# Shaping a minibinder for an RNA polymerase sigma subunit

A phenylalanine stands out from one of the target's helices, amid a patch of oily side chains with acidic residues nearby. The target is an RNA polymerase sigma subunit from Bacteroidota, or possibly one domain of it, and the binder is an 85-residue miniprotein. All structures and outcomes here are computed predictions, untested by experiment.

Target: MKILKQNEGDAWFMFRNGDNSMFSAIYSEYSRKLYQYGLKFTRNRILIEDSIQDLFFELLKNRKTIGPTDNILRYLLKSFRNKLLRRLKQEQRYDLKNESEEYAFEVLYSFEHELILHEEADFNLKVLRKSMLCLTPRQKEAIYLKYTNGLKYEEVSEIMEMNLESCRNLICRAIKALREAVEGMRHKI

Starting binder: MIEERVKRIKNMIVEFLKRSGLEVNERAKEAIEKVVRKRVERGEFRFSLPLAERALEYVEEKKGSGSPKTISDLIVEFFEKEFKK

A model of the two together, with the target as the first chain:
């Protein structure tokens, strides 16, 4: 089904008004993107899949009361992020050690680094990936949303639940840190 | 837990079918659950809505062809075929 790529506002409207084929198409198009985003937070595939299921079940149940959107991906990422983070916090409370918050991000960072190395030998991409190691988890998330998903600053700020100015500053500092890390690696070689 | 995941996926399929206008009785729910459990135990993910859509298409095709079976019986028939896969 390729209707989604033509006009997301129309696809969302059809889903809200009971088009079950459109609902299934939205699920098929976006569930993989949500899963890949979830992998940046955790390797626990069950938590990721359960969060995706909860999101789409709520959409199905509440379709008549959900507001319009012109960016389905932005809507889904925000809702998914909230559900996934809630589950991760519940898991952390069940876990006796509070360090798991930083440990989970460090493990996820290593997993993403491994995937990139297998797919591309481009020198510039390798330099960029190593430079990403210098970023905080929030900086990495903001860069991912902005550049991998092509979202506007306003959309990134909505997903990450921060004001727009703070989001712009976070991304600005992330870009600066990346430039300095890239320059540092080129000089050391 | 496997049981929680089976319940979540079964409920998604059942809710989708109900909102599509289909009556889903207890026999149909049991047939759905068996298929869901088998797929979850095999480590499958993200099959709920594609499977539910295929079930809807099956029922609509059979009723359009004049099948004398009830909607729930057709759902059972579809999921029993899926279980054998």
């Amino acid at each position: 089904m390729k209707i989604l790529k033509q006009n997301e506002g129309d696809a969302w409207f059809m889903f809200r008004n009971g088009d079950n084929s459109m609902f299934s198409a939205i699920y098929s198009e976006y569930s993989r993107k949500l899963y890949q985003y979830g992998l940046k937070f955790t390797r626990n595939r069950i938590l990721i899949e359960d969060s995706i299921q909860d999101l789409f079940f709520e959409l199905l149940k509440n379709r008549k009361t959900i507001g319009p959107t012109d960016n389905i991906l932005r809507y889904l990422l925000k809702s998914f992020r909230n559900k996934l983070l809630r589950r991760l916090k519940q898991e952390q409370r069940y876990d006796l050690k509070n360090e798991s918050e930083e440990y989970a991000f460090e493990v996820l960072y290593s997993f993403e680094h491994e995937l990139i190395l297998h797919e591309e030998a481009d020198f510039n991409l390798k330099v960029l990936r190593k430079s990403m190691l210098c970023l905080t988890p929030r900086q990495k998330e903001a860069i991912y949303l902005k550049y991998t998903n092509g979202l506007k600053y306003e959309e990134v700020s909505e997903i990450m639940e921060m004001n727009l100015e703070s989001c712009r500053n976070l991304i600005c500092r992330a870009i600066k840190a990346l430039r300095e890390a890239v320059e540092g690696m080129r000089h050391k070689i | 837990m496997i049981e929680e995941r089976v319940k979540r996926i079964k409920n998604m399929i059942v809710e989708f079918l109900k909102r599509s206008g289909l009556e889903v009785n207890e026999r149909a729910k049991e047939a759905i659950e068996k298929v869901v459990r088998k797929r979850v135990e095999r480590g499958e993910f993200r099959f709920s809505l594609p499977l539910a859509e295929r079930a809807l298409e099956y029922v609509e095709e059979k009723k359009g062809s004049g099948s004398p079976k009830t909607i729930s019986d057709l759902i059972v028939e579809f999921f029993e075929k899926e279980f054998k896969k």

The binder's first helix lies along target F56, F57 and L60, while a loop and its third helix meet target Y27. Every mutation is made in the binder, on the best design so far.

## Mutant 1

Can M to F at position 12 be regarded as beneficial for engaging the target?

Prediction: Yes, it is beneficial. In the first helix, M12 touches target F56 and F57. F12 keeps both and also reaches F23 and L60, so the broad ring probably fills this hydrophobic patch more fully. F12 is carried forward.

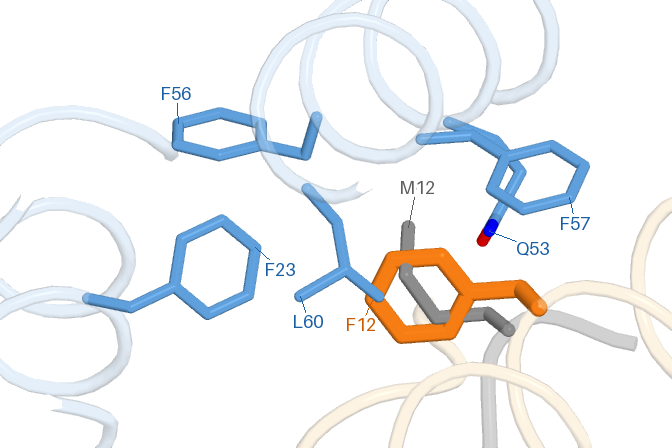
M to F at position 12 beside target F23, F56, F57 and L60, with the old side chain gray, the new one orange and target residues blue. Only one of the repeated predictions is pictured each time, with dashes for its possible hydrogen bonds; a bond that most other predictions lack is treated as absent in the text.

## Mutant 2

How does a mutant with F to R at position 12, R to Y at 46 and F to L at 47 fare against the best design so far?

Prediction: It fares far worse, with no reliable placement on the target. Beforehand, F12 occupies the hydrophobic patch, while loop residues R46 and F47 touch target E49, with F47 also meeting Y27 and I52. A charge in the oily patch is a plausible culprit, but the three effects cannot be separated.

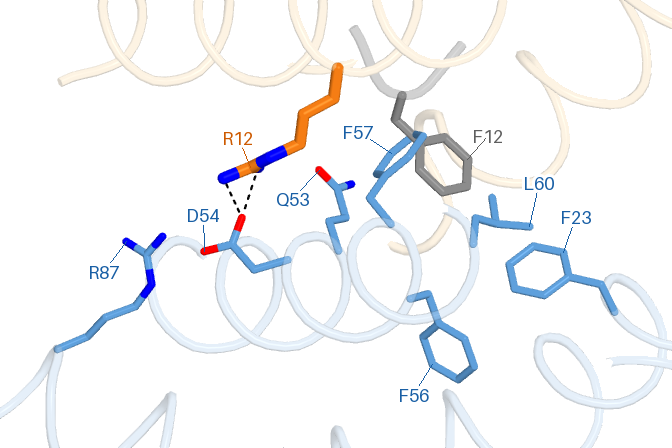
F to R at position 12, with target F23, F56, F57 and L60.

## Mutant 3

What is the impact of R to Y at position 5 on modelled binding strength?

Prediction: Binding strength decreases sharply. R5, early in the first helix, rests against target I46 and forms salt bridges with E49 and D50. With Y5, no dependable complex emerges. Tyrosine is neutral, which suggests that this acidic corner needs the positive charge.

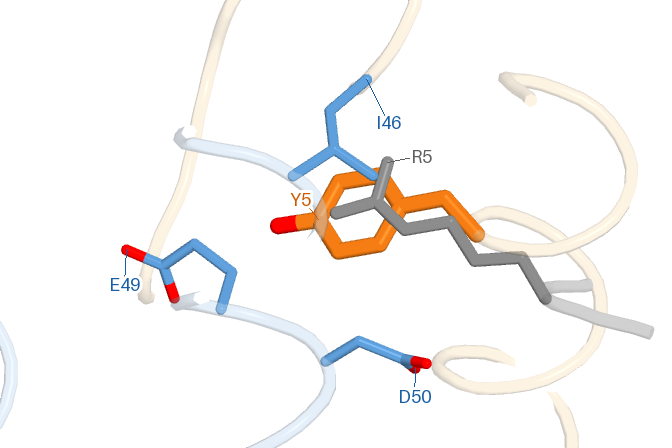
R to Y at position 5, with target I46, E49 and D50.

## Mutant 4

Is I to L at position 2 a downgrade from the best design so far?

Prediction: No, essentially a lateral move. Neither side chain, at the start of the first helix, makes lasting contact with the target. A few contacts shift elsewhere to no net effect, and I2 stays.

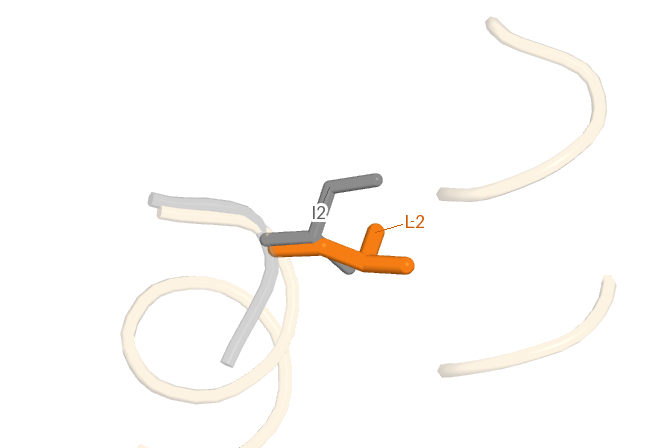
I to L at position 2, with no target residue near enough to draw.

## Mutant 5

Weaker or stronger in the model: the binder with N to D at position 11, R to Q at 19 and K to R at 34?

Prediction: Stronger. D11 lies against target F57, as N11 does, and position 34, in the second helix, has no steady contact either way. Near the end of the first helix, Q19 keeps the hydrogen bonds to target N20 and the L60 backbone, gives up K61, and gains a hydrogen bond to R63.

A neutral amide may suit those basic neighbors better than arginine, though no mutation is tested alone. All three are carried forward.

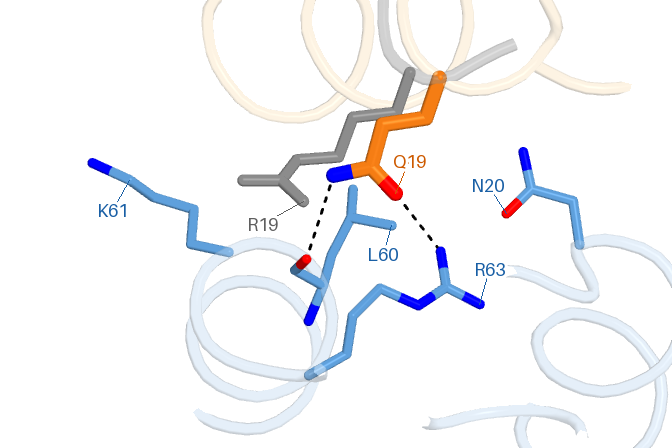
R to Q at position 19, with target N20, L60, K61 and R63.

## Mutant 6

Is tighter or looser binding expected after D to E at position 11, F to L at 12 and R to F at 46?

Prediction: Much looser, and the binder finds no convincing position. In the best design so far, D11 touches target F57, F12 fills the hydrophobic patch, and R46 sits near the like-charged target R45. Leucine may be too small to replace the ring, but either companion mutation could contribute.

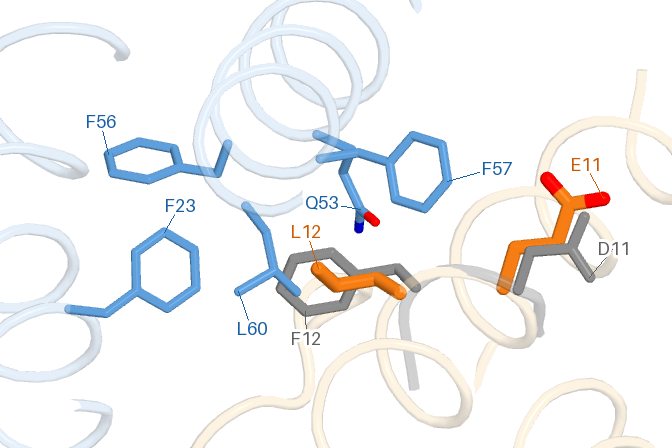
F to L at position 12 and D to E at 11, with target F23, F56, F57 and L60.

## Mutant 7

Can F to W at position 47 be regarded as beneficial?

Prediction: No, it is inconsequential. In the loop, F47 touches target Y27, Y35 and I52. W47 keeps the last two and trades Y27 for E49, so the larger ring seems to rearrange the packing without improving it. F47 stays.

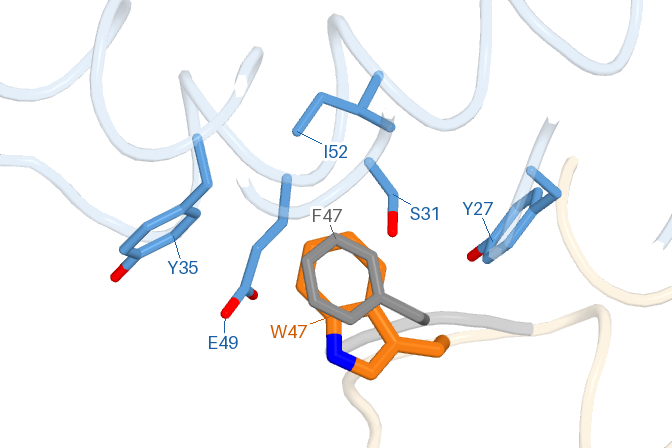
F to W at position 47, with target Y27, Y35, E49 and I52.

## Mutant 8

How does F to Y at position 12 fare against the best design so far?

Prediction: It fares far worse. Y12 touches the same target residues as F12, namely F23, Q53, F56, F57 and L60, so the contacts do not explain the drop. One possibility is that the added hydroxyl is costly to bury among oily side chains.

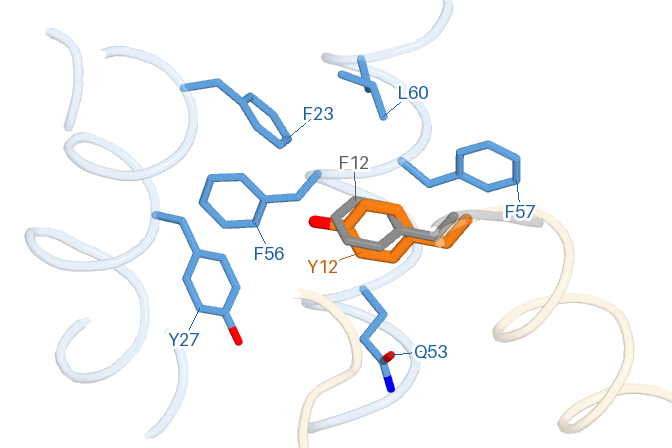
F to Y at position 12, with target F23, Q53, F56, F57 and L60.

## Mutant 9

What does R to H at position 8 do to computed binding strength?

Prediction: Binding strength is about the same. R8, in the first helix, forms a salt bridge with target D54 but sits near the positive R87. H8 hydrogen-bonds to D54 and leans on Q53 and F57. The new packing and reduced repulsion may offset the lost salt bridge. R8 stays.

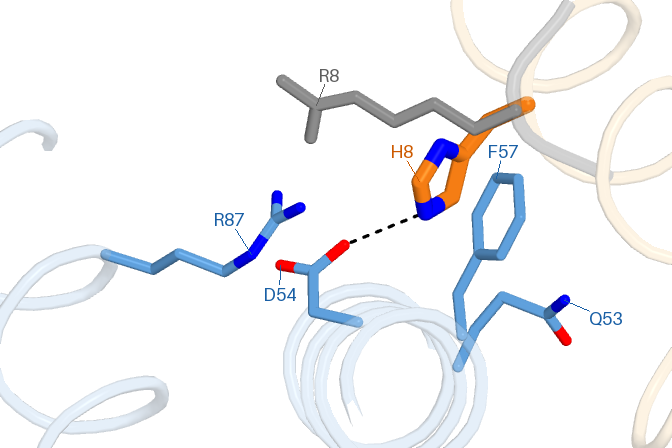
R to H at position 8, with target Q53, D54, F57 and R87.

## Mutant 10

Is a mutant with R to Y at position 5, E to D at 15 and R to I at 46 a downgrade?

Prediction: Yes, a large downgrade, with no trustworthy bound arrangement. It removes the R5 charge that pairs with target D50, shortens the side chain lying across F57 and L60, and takes away the charge near target R45. Y5 alone causes a similar drop in mutant 3, so little can be learned about the other two mutations.

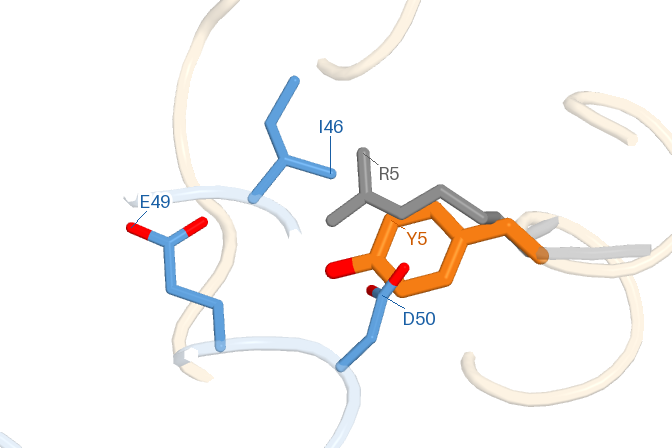
R to Y at position 5, overlaid on the earlier design's pose, with target I46, E49 and D50.

## Mutant 11

Weaker or stronger in the model: the binder with I to R at position 9?

Prediction: Stronger. I9, a helical turn beyond R5, only grazes target Q53. R9 lies against Q53 and forms a salt bridge with D50, probably because it has both the reach and the charge for this acidic corner. Elsewhere, binder F16 gains contact with target L60, and the backbone of binder S48 hydrogen-bonds to Q53. R9 is carried forward.

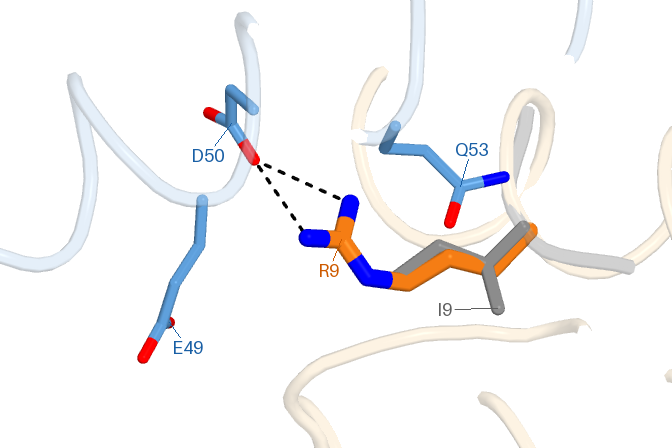
I to R at position 9, with target E49, D50 and Q53.

## Mutant 12

Is tighter or looser binding expected after R to W at position 5, D to F at 11 and E to Q at 53?

Prediction: Much looser. W5 still touches target I46 but loses the salt bridge to D50. F11 only brushes F57, and binder F12 loses L60. In the third helix, binder Q53 preserves the hydrogen bond to target S24. The missing charge at position 5 fits mutant 3, although it is not isolated here.

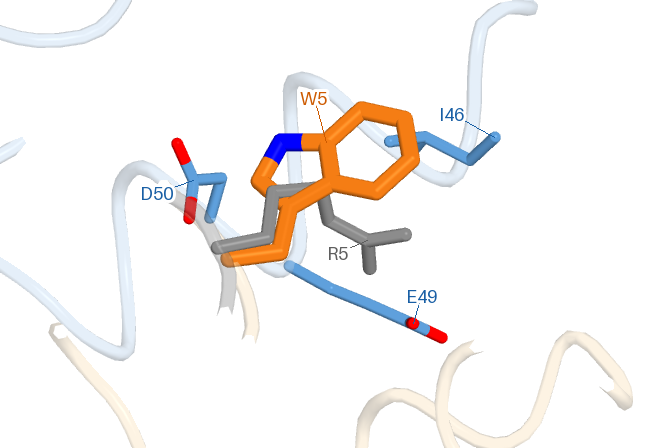
R to W at position 5, with target I46, E49 and D50.

## Mutant 13

Can E to D at position 23, F to E at 47 and E to R at 60, taken together, be regarded as beneficial?

Prediction: No, they are inconsequential. Binder positions 23, in a loop, and 60, in the third helix, have no lasting target contact before or after. E47 keeps target Y27 but loses E49 and I52. The contacts leave unclear why this costs nothing overall, but a ring at 47 appears dispensable in this combination. None of the three is kept.

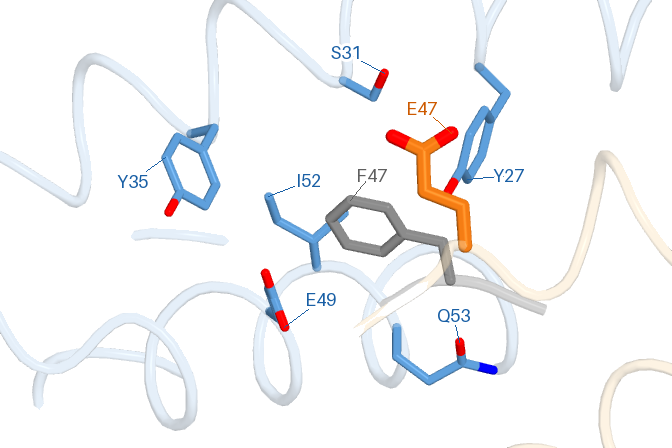
F to E at position 47, with target Y27, E49 and I52.

## Mutant 14

How does a mutant with R to N at position 5, F to T at 16 and E to P at 53 fare against the best design so far?

Prediction: It fares far worse. The binder shifts on the target, and R8 loses its salt bridge to D54. N5 gives up target D50 and hardly reaches I46. T16, in the first helix, keeps F23 and L60 but loses N20. P53 meets S24 and Y27, though proline may strain the third helix. Any of these could contribute.

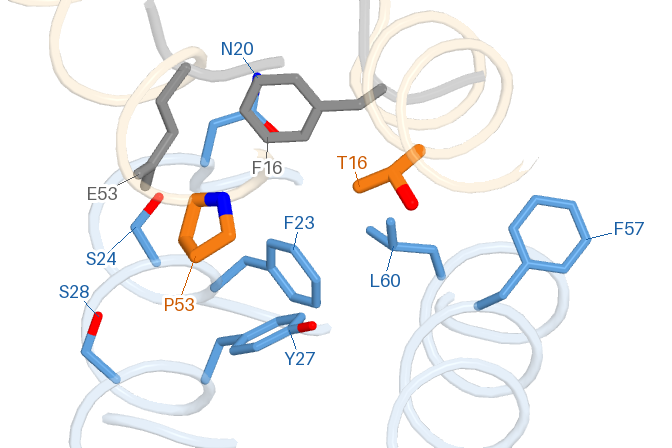
F to T at position 16 and E to P at 53, with target N20, F23, S24, Y27 and L60.

## Mutant 15

What is the impact of F to H at position 12, E to D at 15 and F to V at 47 on modelled binding strength?

Prediction: Binding strength decreases sharply, and no credible complex forms. F12 and E15 normally cover target F57 and L60, while F47 meets Y27, E49 and I52. All three replacements are smaller. A polar ring at 12 is a likely liability, given mutant 8, but its share is unknown.

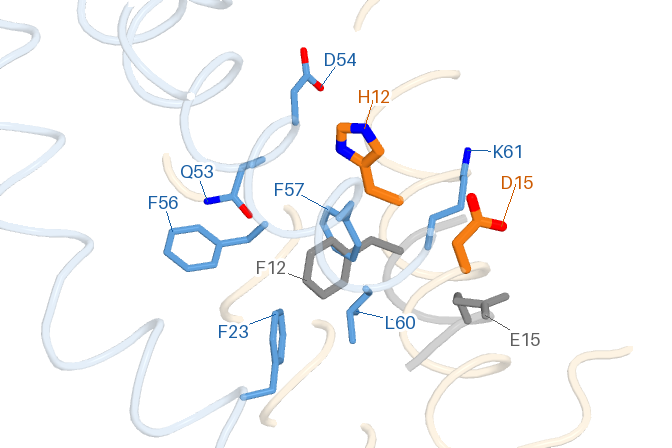
F to H at position 12 and E to D at 15, with target F23, F56, F57 and L60.

## What this target wants from a binder

The best design overall is mutant 11, which carries R9, D11, F12, Q19 and R34. It is predicted to engage the target far better than the starting binder, through a confidently modelled interface.

Final binder: MIEERVKRRKDFIVEFLKQSGLEVNERAKEAIERVVRKRVERGEFRFSLPLAERALEYVEEKKGSGSPKTISDLIVEFFEKEFKK

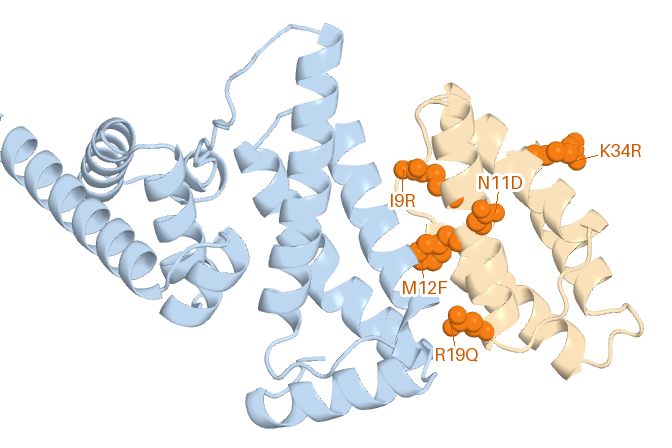
The final complex, with the target pale blue, the binder pale orange and side chains that differ from the start as orange spheres.

The predictions favor phenylalanine at binder position 12, against target F23, F56, F57 and L60, with binder E15 and F16 packing alongside. They also favor long, positive side chains at 5 and 9, facing target D50. Neutral Q19 appears to suit target R63, although its benefit is seen only in combination.

Binder L49 and P50 cover target Y27, while S20, S48 and E53 supply hydrogen bonds, but none of these is varied alone. Position 8 tolerates histidine, position 47 tolerates tryptophan, and position 2 accepts leucine.

Above all, the predictions argue against removing the charge at position 5 or replacing F12, even with tyrosine. Every mutant that does either fares far worse.